# Substitutions in a nanobody against UPF0102 protein DRH79_02240

The target was UPF0102 protein DRH79_02240 from a Cloacimonadota bacterium.

Target sequence: MNLEHNKRLGQSGEDSAVDFLLSNGYKIITRNYHSAYGEIDIIALKDDTIVFIEVKTRSSNTEAALNSVSVSKQTKLTKTASIFLSQHTSYEQLATRFDVISIIHKSNRQQLNHLKDAF

Starting nanobody, numbered sequentially like the target: QVQLQESGGGLVQAGGSLRLSCAASGSISKIIFMDWDRQAPGKQRELVATISDIGYTNYADSVKGRFTISRDNAKNTVYLQMNSLKPEDTAVYYCNAEQPERGGSLRTYWGQGTQVTVSS

In silico complex, binder last:
């Protein structure tokens, strides 16, 4: 599988996550937010809470442990979220939360898991 | 504390265009979303378009490619450019805004609505 195919698959997964979030009453503040420390895939709003979301796309579910968010990645996400809040003070009074959305592509179907308060 | 005033509605022939405006006034600092909803006779209100204070936009599938939402933060005004209008776009269009309050709650403000009628 080449890099372009994997890139389009990951892009499709993030779009699916956005659609899922919108269907569940989330509003999307922005996507692909970058800082010097890393990137947050989706920043959304739900029930007075800013939700920072990591989207993980897999073509198989055989190695579920490989889809956890490492301590190093958690640190990068937290630092990037802090930068976001410092640059966008309108959000500073709202509660924050980190979620993981995992998407498994299995036989032309998608299975989506939304882990709230992942870390 | 926030007042929203819509304008730009009216009667237009199918295929035509309209531009809606919604101006926010009052205690308007830190509004984080301004959106357009619509409600046709006998139907539920539906979200048409959203824009965050960062500028990220989303649209209902029924209007994608025809409607464009934009925001002028200096004027605290949001616009909805509606092109290629169809009779099924006929509805009352409502502006709304979300603002964080002290204590961590969001408050939503609504305009009174503006009628858009698209004739064939």

All structures and binding effects described here were predicted by computation rather than measured in a laboratory.

## Glu101Asp

The first variant shortened Glu101, a CDR3 residue that only grazed the target's Gln93. Predicted affinity was essentially unchanged, and the starting sequence remained the working design. Aspartate made the same marginal contact, suggesting that little depended on this side chain's length.

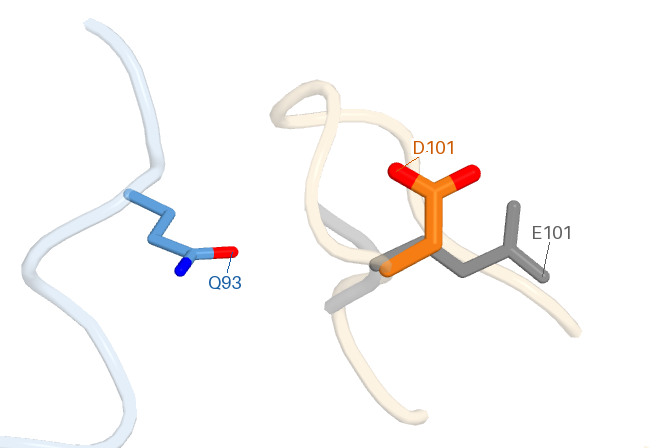
Glu101Asp beside Gln93, with the old side chain in gray, the new one in orange and the target in blue. These views use one predicted model apiece and draw its polar contacts as dashes; the discussion ignores those that don't recur across predictions.

## Glu98Asp

Glu98, in CDR3, formed a salt bridge with the target's Lys27. With aspartate there, predicted affinity decreased, and the substitution was dropped. The bridge survived, but the binder's Lys30 lost its own bridge to Glu92, and its Leu106 stopped packing against Asp48. Reaching Lys27 with a shorter side chain may have shifted the binder.

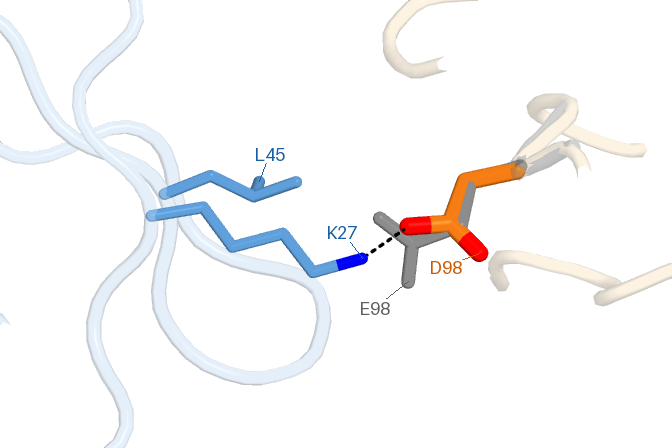
Glu98Asp with target residues Lys27 and Leu45.

## Ile54Leu

In CDR2, Ile54 lay against the target's Ile29, Thr30, Phe84 and His88. The leucine variant was expected to be a stronger binder and became the working design. Leucine kept all these contacts except Ile29, while the binder's Asn58 gained one with Leu22. Moving the branch point away from the backbone probably suited this largely hydrophobic patch.

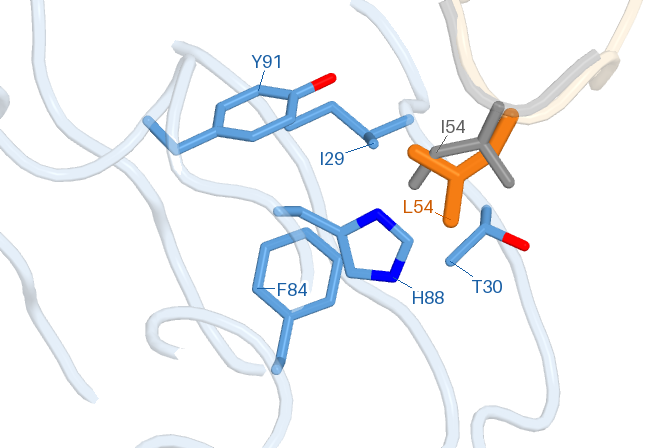
Ile54Leu among the target's Ile29, Thr30, Phe84, His88 and Tyr91.

## Ser52Arg

Ser52 of CDR2 rested against the target's Ile29 and hydrogen-bonded to its backbone. Arginine caused a large decrease in predicted affinity and was rejected. No reliable binding pose emerged, plausibly because a site so near the target's backbone had room for a hydroxyl but not for a long, charged side chain.

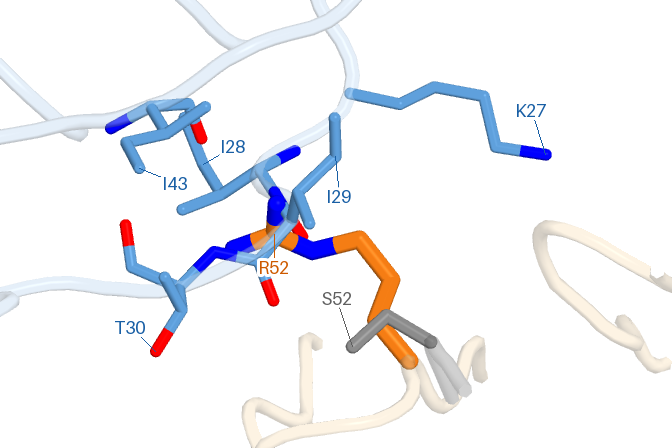
Ser52Arg, overlaid on the earlier design's pose, near target residues Lys27 to Thr30 and Ile43.

## Asp53Trp

The neighbouring Asp53 both packed against the target's Tyr91 and hydrogen-bonded to it. The tryptophan variant was expected to be a much weaker binder and was discarded. It could not be placed on the target with confidence; the indole was probably too bulky and a poor substitute for a hydrogen-bond acceptor.

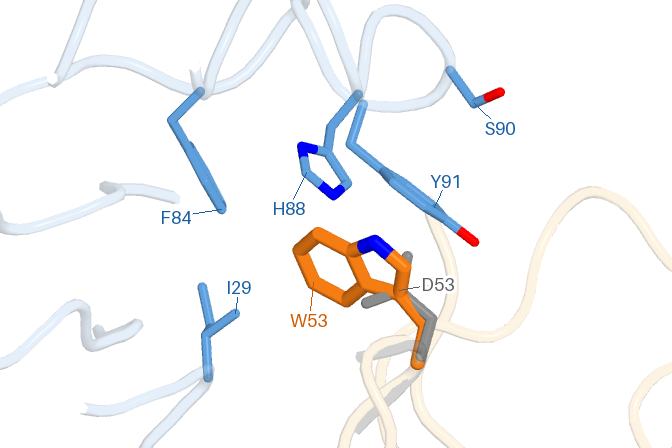
Asp53Trp with the target's Ile29, Phe84, His88, Ser90 and Tyr91.

## Gly104Thr

Gly104, in CDR3, brushed the target's Asp48, Gln93 and Leu94. Predicted affinity decreased with threonine, so glycine stayed. The faint contacts persisted, but the binder's Pro100 no longer packed against Leu94, suggesting that the loop relied on glycine's flexibility.

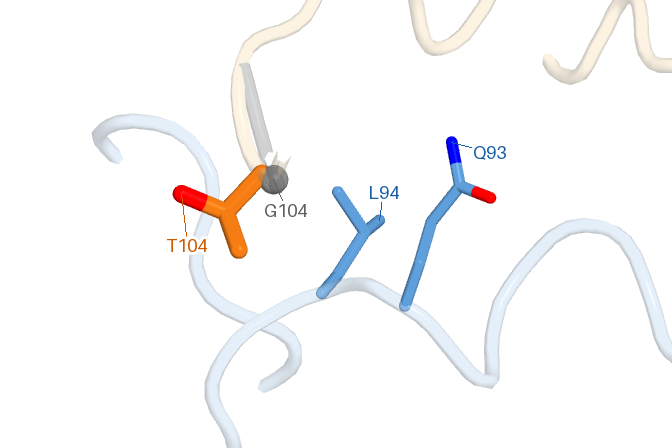
Gly104Thr near the target's Gln93 and Leu94.

## Asp53Pro

Proline next replaced Asp53, the CDR2 partner of the target's Tyr91. Predicted affinity decreased sharply, and the variant was set aside. No dependable pose was found. Proline removed the hydrogen-bonding carboxylate and may also have distorted the loop.

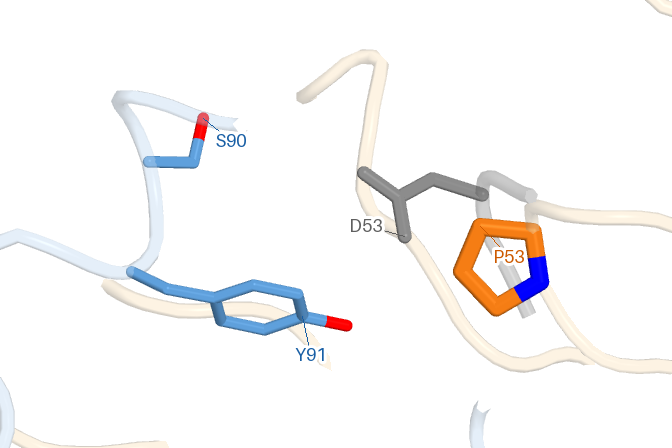
Asp53Pro beside the target's Ser90 and Tyr91.

## Tyr56Arg

Tyr56 of CDR2 lay along the target's Ile28, Ile29, Thr30 and Arg31, with a hydrogen bond to the last. With arginine, the nanobody was expected to be a far weaker binder, and tyrosine was retained. The complex could not be modelled with confidence, perhaps because the new positive charge was repelled by Arg31.

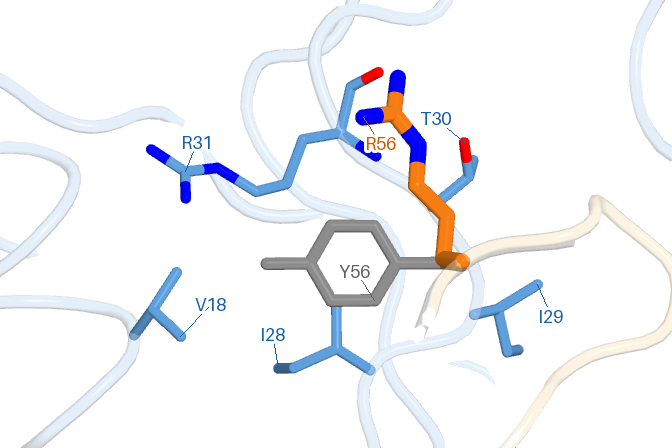
Tyr56Arg, superposed on the earlier design's pose, with target residues Val18 and Ile28 to Arg31.

## Gly104Leu

Leucine was then placed at Gly104, which lightly touched the target's Asp48, Gln93 and Leu94. A large decrease in predicted affinity ruled it out. Leucine found no consistent partner, and the binder's Pro100 and Leu54 lost contact with Leu94 and Phe84, respectively. As with threonine, a side chain here seemed to disturb CDR3, this time with effects reaching CDR2.

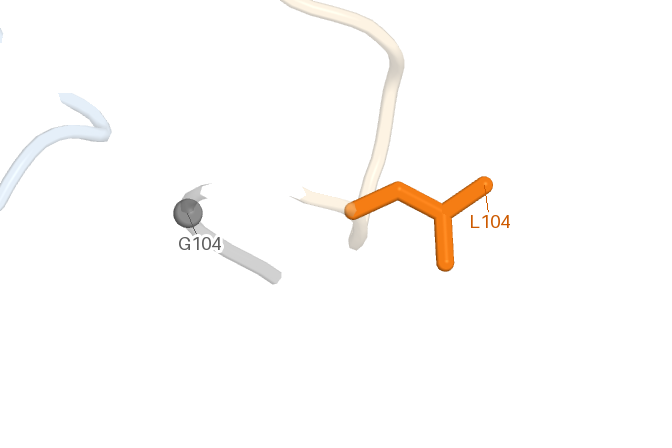
Gly104Leu, with the previous binder overlaid on the new pose and no target residue near enough to draw.

## Leu54Asn

Leu54, which sat against the target's Thr30, Phe84 and His88, was exchanged for asparagine. The variant was expected to be a weaker binder and was not kept. Asparagine touched Ile29 and Thr30 and hydrogen-bonded to Tyr91, but abandoned both aromatic rings. The binder's Pro100 gained Ser90, while its packing from Asp53 to Tyr91 and Leu106 to Asp48 disappeared, as did Tyr56's hydrogen bond to Arg31. A new polar bond apparently could not repay the lost hydrophobic contact.

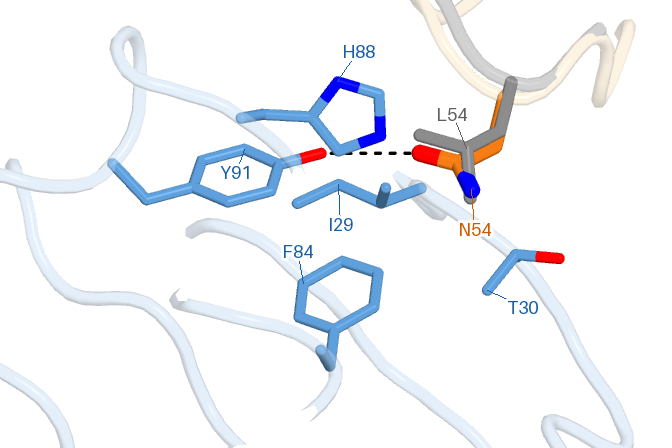
Leu54Asn among the target's Ile29, Thr30, Phe84, His88 and Tyr91.

## Lys30Gly, Ser105Thr and Leu106Val

These substitutions were made together. Lys30, in CDR1, touched the target's Ser90 and hydrogen-bonded to the backbone of Thr89. In CDR3, Ser105 skimmed the target's Asp48, while Leu106 packed against Leu45, Asp48 and Leu94 and hydrogen-bonded through its backbone to Asp48.

Predicted affinity increased, and all three entered the working design. Gly30 only grazed Ser90, Thr105 now packed against Asp48, and Val106 kept Leu45, Leu94 and the backbone bond. The binder's Glu98 gained packing with Lys27, although Tyr56 lost its bond to Arg31. The β-branched pair may have settled CDR3, but no substitution could be credited individually.

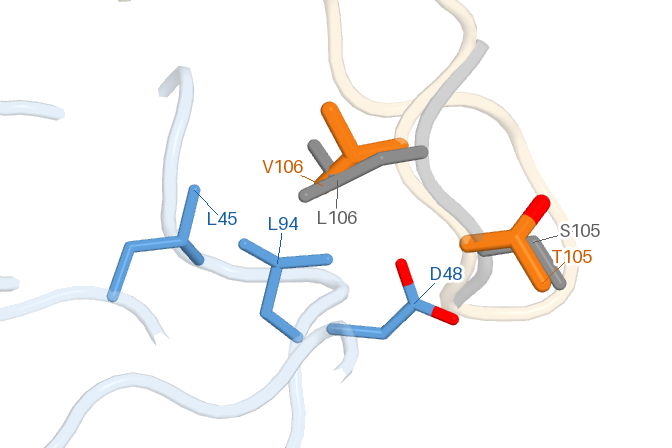
Leu106Val and Ser105Thr with the target's Leu45, Asp48 and Leu94.

## Tyr56Thr, Glu98Asp and Arg102Asn

Tyr56 now contacted the target's Ile28, Thr30 and Arg31, and Glu98 packed and paired with Lys27. Arg102, in CDR3, lay against Gln93 and made a backbone hydrogen bond to it. Replacing all three left predicted affinity about level, and the working design stood.

Thr56 touched Thr30 and bonded to the Ile29 backbone, Asp98 kept only the salt bridge, and Asn102 scarcely reached Gln93. The binder's Asn58 gained Ile28, whereas its Leu54 lost Phe84 and its Val106 lost Leu45. Gains may have offset losses, since Glu98Asp alone had earlier been unfavourable.

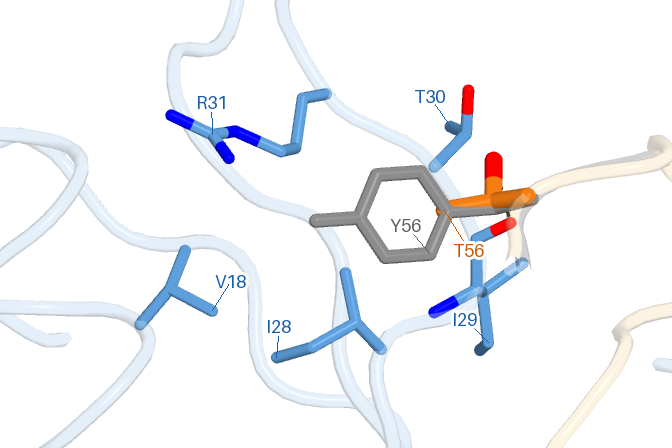
Tyr56Thr with target residues Val18 and Ile28 to Arg31.

## Asp53Arg

Arginine was substituted for Asp53, still hydrogen-bonded to the target's Tyr91. The result was expected to be a much weaker binder and was rejected. Once more, no trustworthy pose was obtained. That tryptophan, proline and arginine all behaved alike suggested a need for a compact hydrogen-bond acceptor.

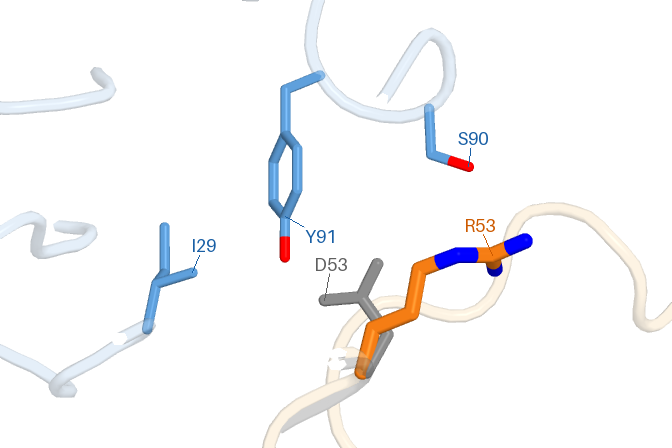
Asp53Arg near the target's Ile29, Ser90 and Tyr91.

## Glu98Leu

Glu98, with its salt bridge and packing to the target's Lys27, was changed to leucine. Predicted affinity increased, and this variant became the working design. Leucine kept the packing, and the binder's Thr50 gained a hydrogen bond to Lys27. Its Tyr56 recovered the bond to Arg31, although Val106 lost Leu45. Because the binder's Asp35 also paired with Lys27, covering the lysine's aliphatic stem was probably worth more than a second negative charge.

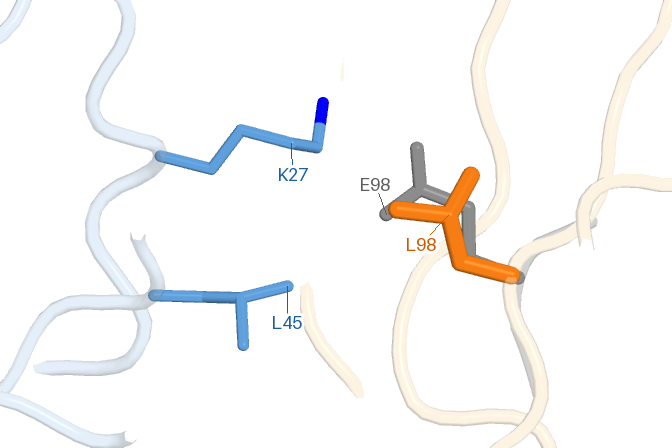
Glu98Leu with the target's Lys27 and Leu45.

## Ile32Phe, Phe33Ser and Leu98Met

In CDR1, Ile32 touched the target's Tyr91, and Phe33 spanned Lys27, Ile28, Ile29 and Leu45; in CDR3, Leu98 rested on Lys27. With all three replaced, predicted affinity decreased steeply, and none was carried forward.

Phe32 reached Leu45, Ser90, Tyr91 and Leu94, but Ser33, like Met98, touched only Lys27. The binder also lost Tyr56's bond to Arg31 and the packing of Asn58 against Leu22 and Pro100 against Leu94. Removing the Phe33 ring from the hydrophobic strand residues was a likely cause, though it was never tested alone.

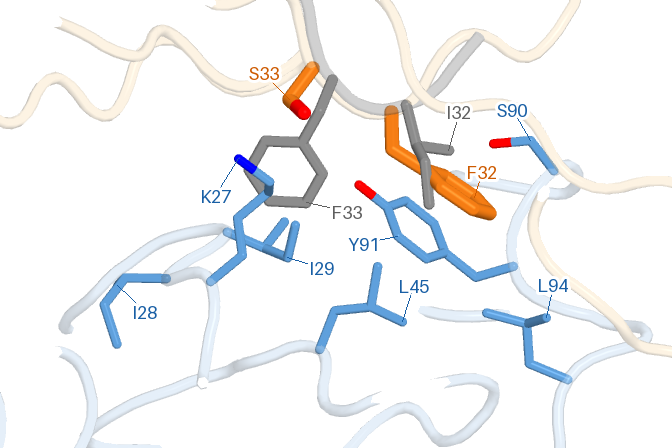
Ile32Phe and Phe33Ser with the target's Lys27 to Ile29, Leu45, Ser90, Tyr91 and Leu94.

## Leu98Phe

Phenylalanine replaced Leu98 against the target's Lys27. The variant was expected to bind about equally well, so leucine remained. The ring also packed against Lys27, and the binder's Val106 regained Leu45. Either hydrophobic shape seemed adequate to cover the lysine.

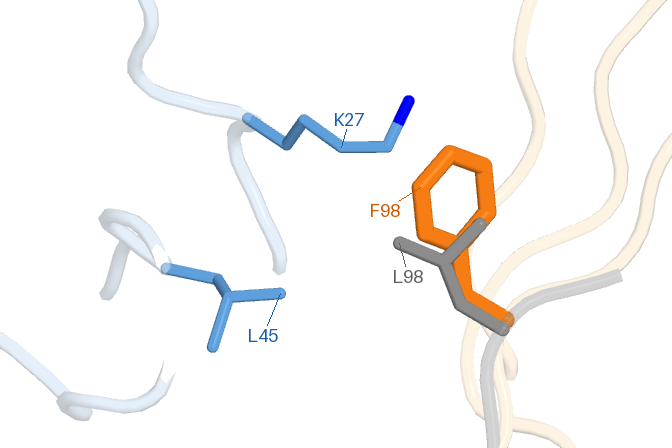
Leu98Phe with the target's Lys27 and Leu45.

## Leu54Phe, Tyr56Glu and Asn58Tyr

These substitutions all fell in CDR2. Leu54 contacted the target's Thr30, Phe84 and His88; Tyr56 contacted Ile28, Thr30 and Arg31, bonding to the last; and Asn58 touched Leu22. Predicted affinity hardly moved, and the set was not adopted.

Phe54 added the target's Ile29 and Tyr33, while Glu56 kept only packing with Ile28 and Arg31. Tyr58 covered Val18, Leu22 and Ile28 and took over the hydrogen bond to Arg31, and the binder's Val106 regained Leu45. The new rings may simply have compensated for the one removed.

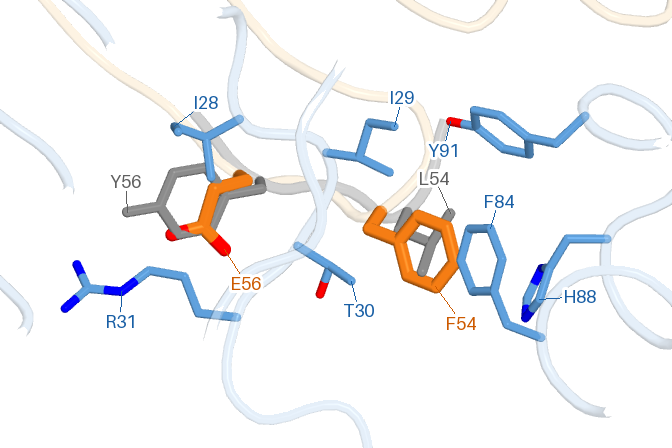
Leu54Phe and Tyr56Glu with the target's Ile28 to Arg31, Phe84, His88 and Tyr91.

## Arg102Tyr

Arg102, whose backbone hydrogen-bonded to the target's Gln93, was changed to tyrosine. There was no appreciable change in predicted affinity, and arginine was kept. Tyrosine made only glancing contact with Gln93, so the lost bond probably contributed little.

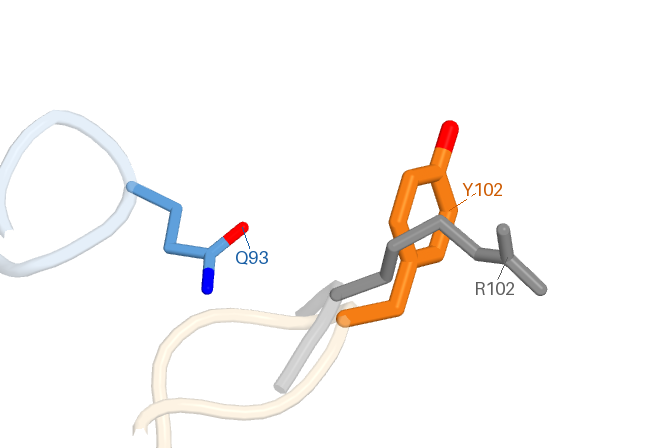
Arg102Tyr beside the target's Gln93.

## Glu101Gln, Val106Ile and Arg107Lys

Within CDR3, Glu101 grazed the target's Gln93, Val106 touched Leu94 and bonded through its backbone to Asp48, and Arg107 had no lasting partner. The triple variant was expected to be neither a stronger nor a weaker binder, leaving the working design unchanged. Gln101 and Lys107 behaved like their predecessors. Ile106 added packing with Leu45 and Asp48, but the binder's Thr105 lost Asp48, perhaps an even exchange.

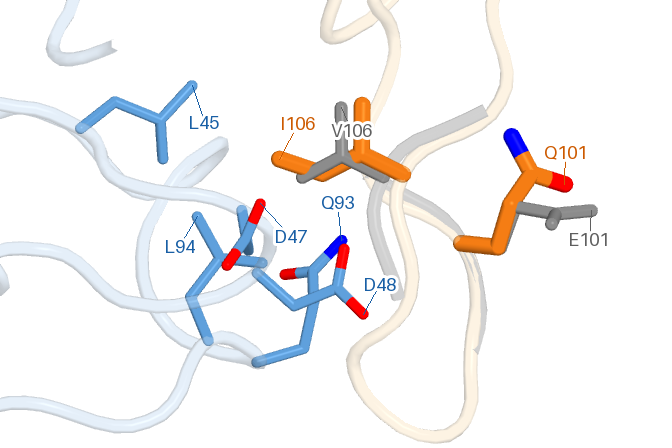
Val106Ile and Glu101Gln with the target's Leu45, Asp47, Asp48, Gln93 and Leu94.

## The resulting design

The best design carried Lys30Gly, Ile54Leu, Glu98Leu, Ser105Thr and Leu106Val. Its interface was modelled with confidence, and it was expected to be a much stronger binder than the starting nanobody.

Final sequence: QVQLQESGGGLVQAGGSLRLSCAASGSISGIIFMDWDRQAPGKQRELVATISDLGYTNYADSVKGRFTISRDNAKNTVYLQMNSLKPEDTAVYYCNALQPERGGTVRTYWGQGTQVTVSS

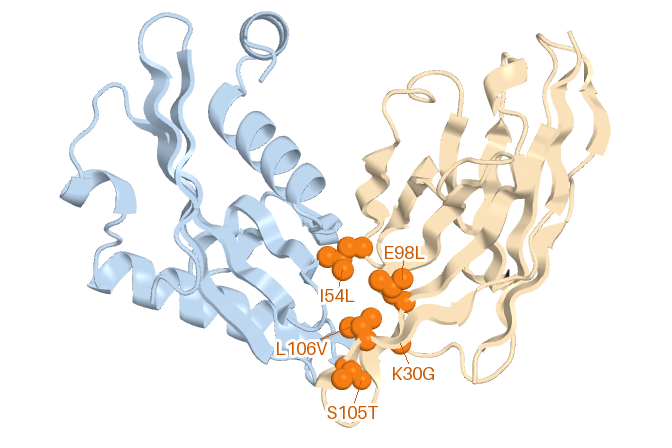
The final complex, with the target in pale blue, the binder in pale orange and the substituted side chains as orange spheres.

## What the predictions favoured

The modelled interface centred on the target's strand from Lys27 to Arg31, flanked by Phe84, His88 and Tyr91 and by Asp48 and Leu94. In CDR2, the predictions favoured a small Ser52 bonded to the Ile29 backbone, Asp53 bonded to Tyr91, and a hydrophobic residue, notably leucine, at 54. Around the target's Lys27, they favoured leucine or phenylalanine at binder position 98, with Asp35 and Thr50 supplying polar partners and Phe33 covering the adjacent strand. CDR3 fared best with glycine at 104 and a branched hydrophobic residue at 106, its backbone bonded to Asp48, while 101 and 102 tolerated change.

The substitutions to avoid were arginine at binder positions 52, 53 or 56, tryptophan or proline at 53, asparagine at 54, aspartate alone at 98, added bulk at 104 and, less certainly, loss of the Phe33 ring.